# Stepwise editing of a minibinder against NrdH-redoxin

The target was NrdH-redoxin from Actinomycetes.

Target sequence: MAPREHRVTLVTRVGCHLCADAELLLRRLSSELGFGYEELDVDAEQDRRAEYSDRVPVILIDGKEHGYWRVEEARLRRALNR

Starting binder sequence: NPNLSVEEIEKRMSKVVNELQDKIEEAAEAAKGGAAARAVTRARRRLKRLKRRFVKMRRRLRQQ

Structure prediction before any mutation:
């Protein structure tokens, strides 16, 4: 699939430094590659808090966990070209 | 490097998880059922446990 056909979700928390770093990188890559980008506040959704609360930021591609804490750019690019 | 920062330790932990996750997904794509599928299931469980250990370790490192 082409990158623009994917949707990337950042599971994030207010005040999280690593989350802010991941956001900056993902927004830049979304602008470059055209994939959809959205954020999900882990603390605003009860079911998400149970699943993700200790691991934010978590990066999902099309709802499936891709990675957490830090974005590895080359790895993300490879995943978006599958 | 024996004097790694917390940041560098976190990078190394996430890289290990990412590499294992990628290898597991490759094995899952190749699995034809039977023993191979069971091995993939066991590997996913081990990776989940490793992720939990790394979360606990990160929490301890950041409390200091």
């Amino acid at each position: 699939m082409a990158p623009r056909e994917h949707r990337v979700t950042l599971v994030t928390r207010v005040g999280c430094h690593l989350c802010a770093d991941a956001e900056l990188l993902l927004r830049r890559l979304s602008s470059e590659l055209g994939f959809g980008y959205e954020e999900l506040d882990v603390d605003a959704e009860q079911d998400r808090r149970a699943e993700y609360s200790d691991r934010v930021p978590v990066i999902l591609i099309d709802g499936k966990e891709h990675g957490y804490w830090r974005v590895e750019e080359a790895r993300l690019r490879r995943a978006l070209n599958r | 490097n024996p004097n790694l920062s917390v940041e560098e330790i976190e990078k190394r932990m996430s890289k290990v998880v990412n590499e294992l996750q990628d290898k597991i997904e490759e094995a899952a794509e190749a699995a034809k059922g039977g023993a191979a599928a069971r091995a993939v299931t066991r590997a996913r469980r081990r990776l989940k446990r490793l992720k939990r250990r790394f979360v606990k370790m990160r929490r301890r490192l950041r409390q200091q």

All structures and binding outcomes described here were predicted, with no experimental measurements behind them.

## 1. p.Glu7Leu/p.Glu10Lys

The first round changed two residues in binder helix 1: Glu7, which grazed target Arg70, and Glu10, which formed a salt bridge with that loop residue. Against the starting design, which served as the reference, the predicted outcome was a large loss. The edited binder could not be placed reliably on the target. Repulsion between Lys10 and target Arg70 was plausible, although neither edit was tested alone.

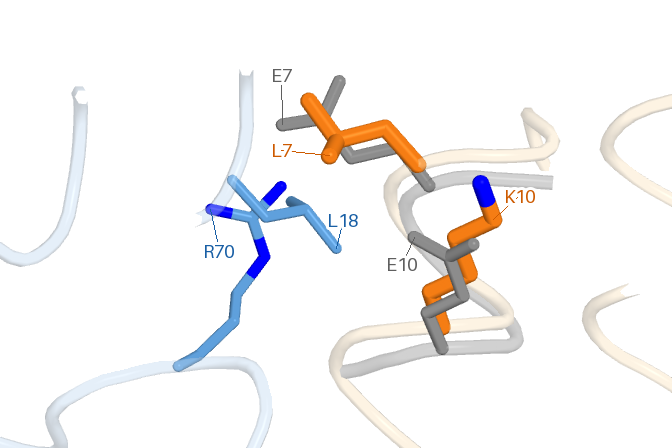
p.Glu7Leu/p.Glu10Lys, with old side chains in gray, new ones in orange, and target Leu18 and Arg70 in blue. The close-ups each come from a single predicted structure, whose polar contacts are dashed; some don't hold up in repeat predictions, and the text doesn't count them.

## 2. p.Lys11Asp/p.Lys15Ala

In binder helix 1, Lys11 lay against target Arg70 and Lys15 formed a salt bridge with target Glu72. In the model, the double edit appeared to leave binding no better or worse, and the reference stood. Asp11 paired with target Arg70, Ala15 scarcely reached target Glu72, and binder Ser14 gained a hydrogen bond to the backbone of target Tyr68. The new salt bridge may have offset the lost one.

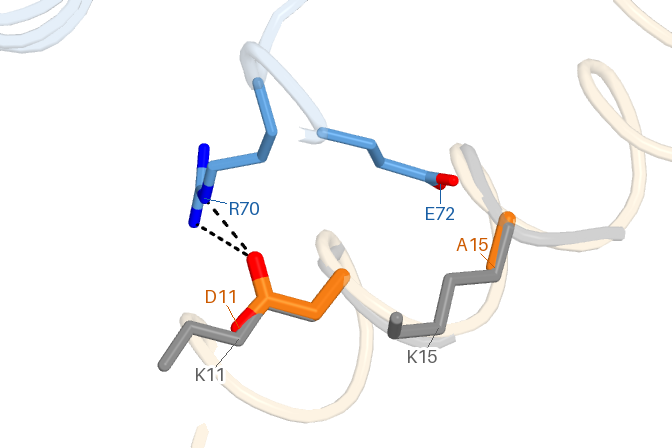
p.Lys11Asp/p.Lys15Ala with target Arg70 and Glu72.

## 3. p.Lys15Ile

Binder Lys15, the partner of target Glu72, was next changed alone, to isoleucine. The prediction was that this weakened binding, and the edit was dropped. No dependable binding geometry emerged. The edit may have removed a useful charge pair without the compensation available in round 2.

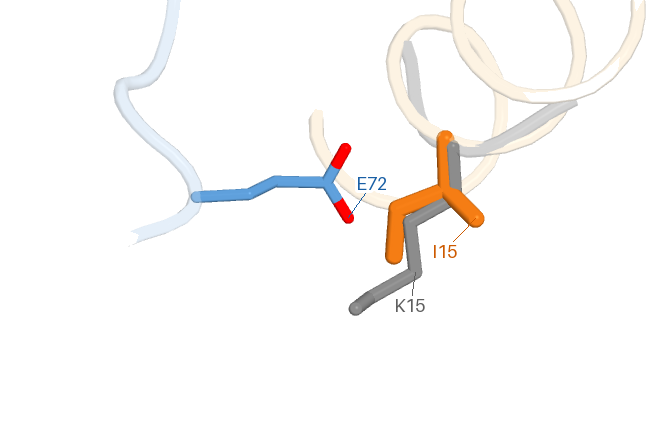
p.Lys15Ile with target Glu72.

## 4. p.Ser14Gln

Binder Ser14, in helix 1, made only marginal contact with target Tyr68 and Arg70. The glutamine variant gained predicted affinity and became the reference. Gln14 hydrogen-bonded to the backbone of both residues and rested against Arg70, although binder Met13 lost its packing with target Trp69. The longer amide probably reached backbone groups that serine could not readily engage.

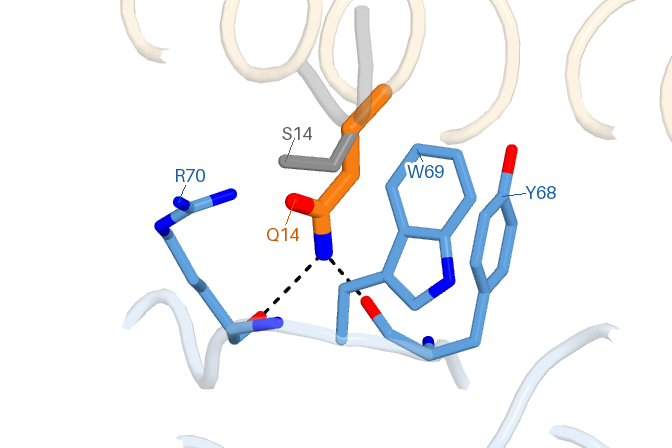
p.Ser14Gln with target Tyr68, Trp69 and Arg70.

## 5. p.Lys11Tyr

Tyrosine replaced binder Lys11, which still lay against target Arg70. The modelled hold on the target was looser than that of the reference, and the edit was discarded. Tyr11 made no persistent contact, suggesting that the ring gave up the packing of lysine without offering a complementary charge.

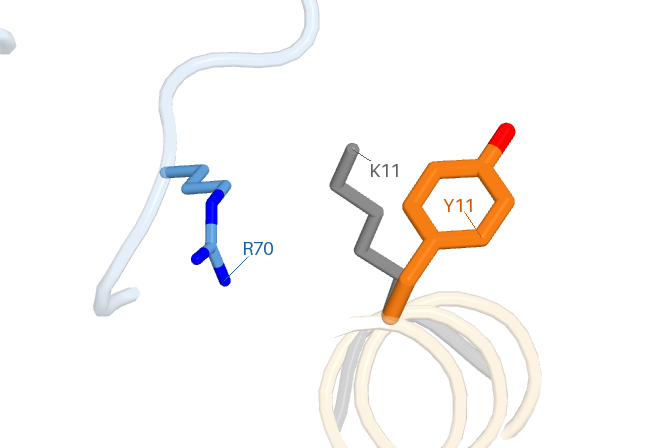
p.Lys11Tyr with target Arg70.

## 6. p.Met13Gly/p.Glu19Arg

Neither Met13 nor Glu19, both in binder helix 1, consistently touched the target in the reference. Together, their edits were expected to raise affinity, and both were carried forward. The new residues also lacked stable contacts. Elsewhere, binder Phe54 and Val55 settled against target Trp69, while binder Gln14 lost its contacts with target Arg70 and binder Asn18 its hydrogen bond to target Glu72. These mixed changes did not clearly explain the gain, and neither edit could be credited alone.

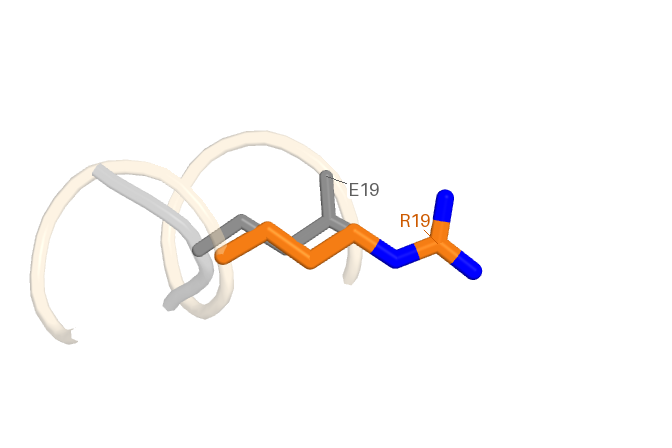
p.Glu19Arg, with no target residue near enough to be drawn.

## 7. p.Lys11Glu

Binder Lys11, packed against target Arg70, was changed to glutamate. Relative to the reference, the computed binding outcome was a gain, and the edit was retained. Glu11 only brushed Arg70, but binder Ile9 and Glu10 now packed against target Trp69, and Glu10 also against target Leu18. Binder Arg62 no longer lay close to target Arg70. Less positive charge around that arginine may have let helix 1 seat better.

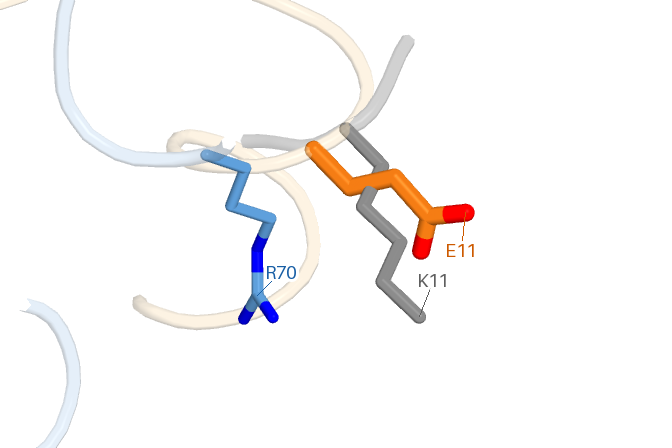
p.Lys11Glu with target Arg70.

## 8. p.Arg59Glu

Arg59, in binder helix 2, formed a salt bridge with Asp54 in a target loop. In the model, reversing its charge appeared to make little difference to binding, so the reference was kept. Glu59 had no lasting partner, and packing was lost between binder Phe54 and target Trp69 and between binder Val55 and target Arg55. The salt bridge therefore seemed dispensable.

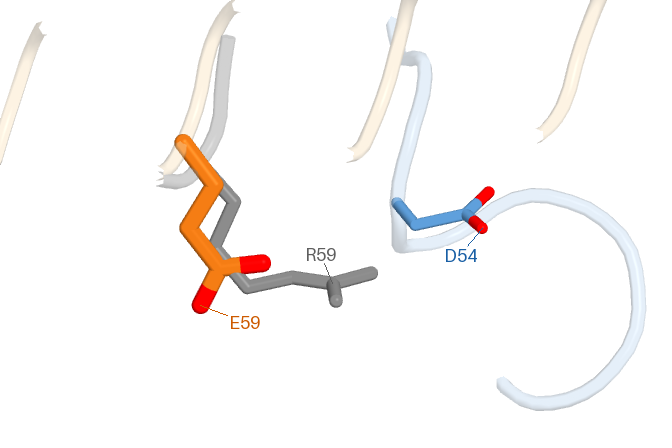
p.Arg59Glu with target Asp54.

## 9. p.Val55Pro

Val55, in binder helix 2, sat against the target loop residues Asp54, Arg55 and Trp69. Proline was predicted to weaken binding greatly and was rejected. Pro55 only skimmed those residues, while binder Ile9 lost its packing with target Trp69, and binder Glu10 with target Leu18. Lacking a backbone amide hydrogen, proline may have distorted the helix and disturbed the wider interface.

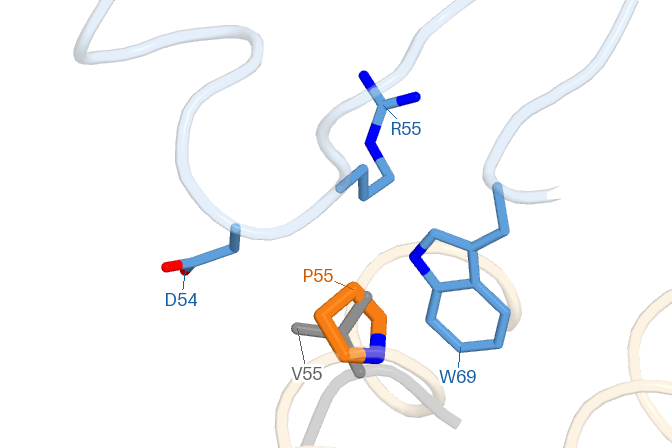
p.Val55Pro with target Asp54, Arg55 and Trp69.

## 10. p.Glu29Asp

Glu29, in binder helix 1, formed a salt bridge with target Arg82. The aspartate variant kept about the same predicted affinity and was not adopted. Asp29 preserved the bridge, suggesting that either acidic side chain was long enough.

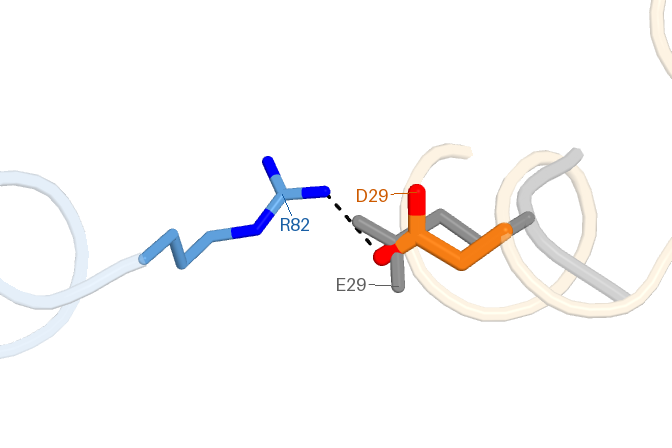
p.Glu29Asp with target Arg82.

## 11. p.Val55Phe

Phenylalanine replaced binder Val55, which touched target Asp54, Arg55 and Trp69. The computed hold on the target was far looser, and valine stayed. Phe55 packed against target Arg55, Tyr68 and Trp69, while binder Lys51 lost its packing with Tyr68 and approached the like-charged Arg55. Binder Ile9 and Glu10 lost the same contacts as in round 9. The ring was probably too bulky for a site that suited valine.

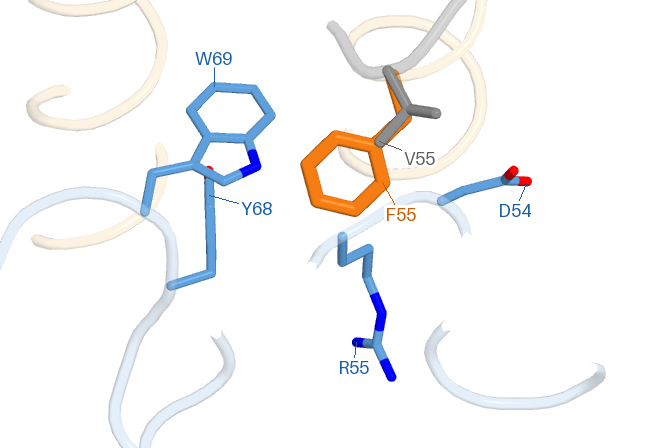
p.Val55Phe with target Asp54, Arg55, Tyr68 and Trp69.

## 12. p.Glu25Gln

Glu25, in binder helix 1, formed a salt bridge with Lys64 on a target strand. The edit was expected to leave affinity essentially intact, and the reference did not change. Gln25 hydrogen-bonded to that lysine, while binder Gln14 lost packing with target Arg70. A neutral polar partner apparently sufficed here.

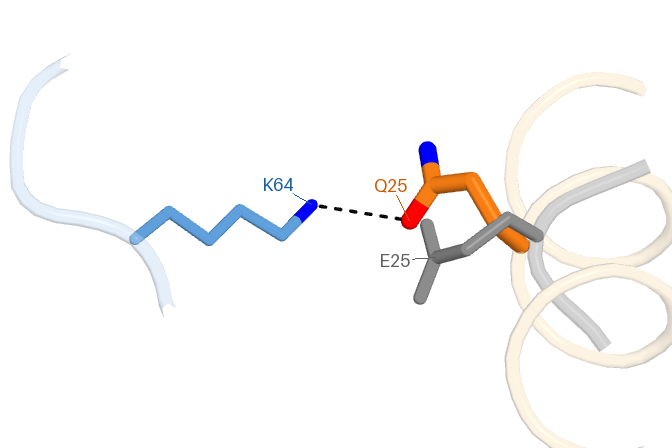
p.Glu25Gln with target Lys64.

## 13. p.Glu10Tyr

Binder Glu10 combined a salt bridge to target Arg70 with packing against target Leu18 and Trp69. Compared with the reference, the predicted outcome for tyrosine was a large loss, and it was set aside. Tyr10 held no stable contact, and binder Ile9 and Gln14 lost their packing with target Trp69 and Arg70, respectively. Binder Glu11 took up a salt bridge to Arg70, but this apparently could not replace the anchoring by Glu10.

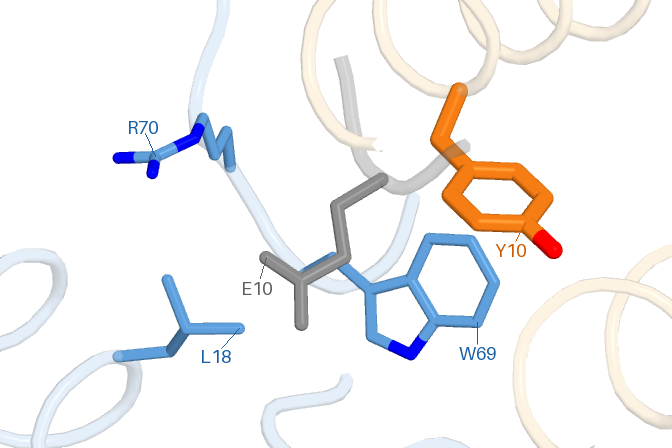
p.Glu10Tyr with target Leu18, Trp69 and Arg70.

## 14. p.Glu10Ala

The same binder glutamate, contacting target Leu18, Trp69 and Arg70, was shortened to alanine. In the model, the binder appeared much worse at binding, so Glu10 remained. Ala10 merely grazed target Trp69, against which binder Ile9 and Phe54 no longer packed, and binder Glu11 again paired with target Arg70. Since small and large replacements both fared badly, the likely cause was the loss of glutamate's combined charge and fit.

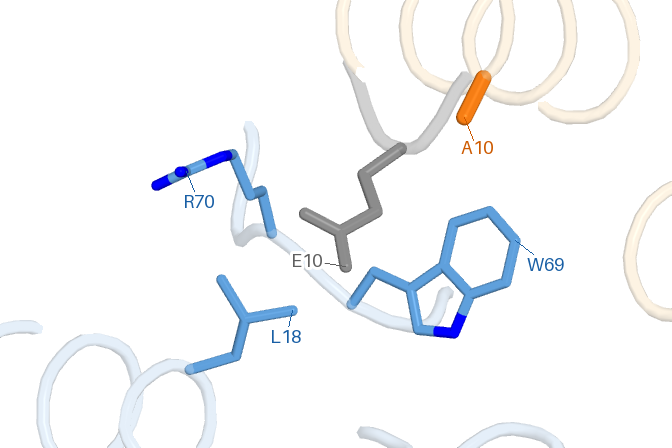
p.Glu10Ala with target Leu18, Trp69 and Arg70.

## 15. p.Gln21Met

Gln21, in binder helix 1, hydrogen-bonded to the backbone of the target strand at Glu65 and His66. The prediction was that methionine left binding about unchanged, and it was not carried forward. Met21 made only glancing contact with target Glu65, His66 and Arg75, while binder Gln14 gained packing with target Tyr68. The original hydrogen bonds may have contributed little, or the new packing may have compensated.

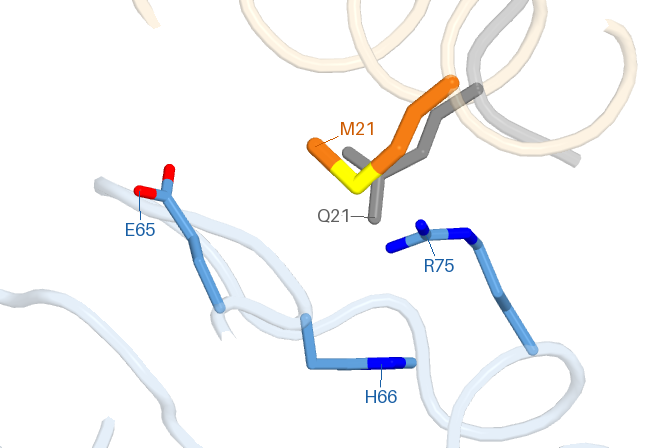
p.Gln21Met with target Glu65, His66 and Arg75.

## 16. p.Val17Ser

Val17, in binder helix 1, rested against Tyr68 on a target strand. The serine variant gained substantially in predicted affinity and became the reference. Ser17 kept the packing and added a hydrogen bond to this tyrosine, which also gained a hydrogen bond with the backbone of binder Gly13 and packing with binder Gln14. Binder Glu11 formed a salt bridge with target Arg70, while binder Gln21 lost its bond to target His66. The small hydroxyl side chain probably gave the tyrosine both room and a polar partner.

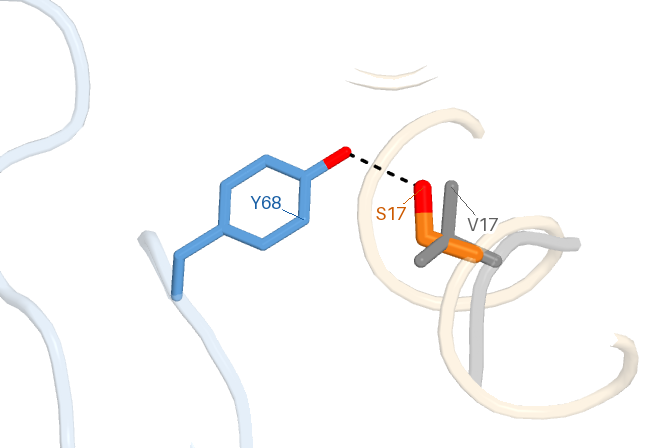
p.Val17Ser with target Tyr68.

## The final design and the preferences of the target

The best design carried p.Lys11Glu/p.Met13Gly/p.Ser14Gln/p.Val17Ser/p.Glu19Arg and was predicted to bind far better than the starting design.

Final binder sequence: NPNLSVEEIEERGQKVSNRLQDKIEEAAEAAKGGAAARAVTRARRRLKRLKRRFVKMRRRLRQQ

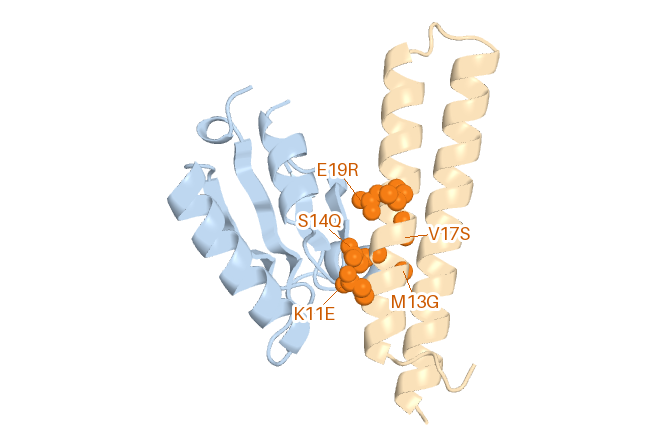
The final complex, with the target in pale blue, the binder in pale orange, and side chains that differ from the start as orange spheres.

The predictions favored an interface centered on target Tyr68, Trp69 and Arg70. On the binder, this meant glutamates at positions 10 and 11 facing the arginine, a long amide at 14, a small hydroxyl side chain at 17 beside the tyrosine, and a compact valine at 55 against the tryptophan. Binder Gly13 and Arg19 were supported only as a pair. Positions 21, 25, 29 and 59 each tolerated the one replacement tried.

The predictions disfavored replacing binder Glu10, placing tyrosine at 11 or isoleucine at 15, and introducing either proline or a bulky aromatic ring at 55.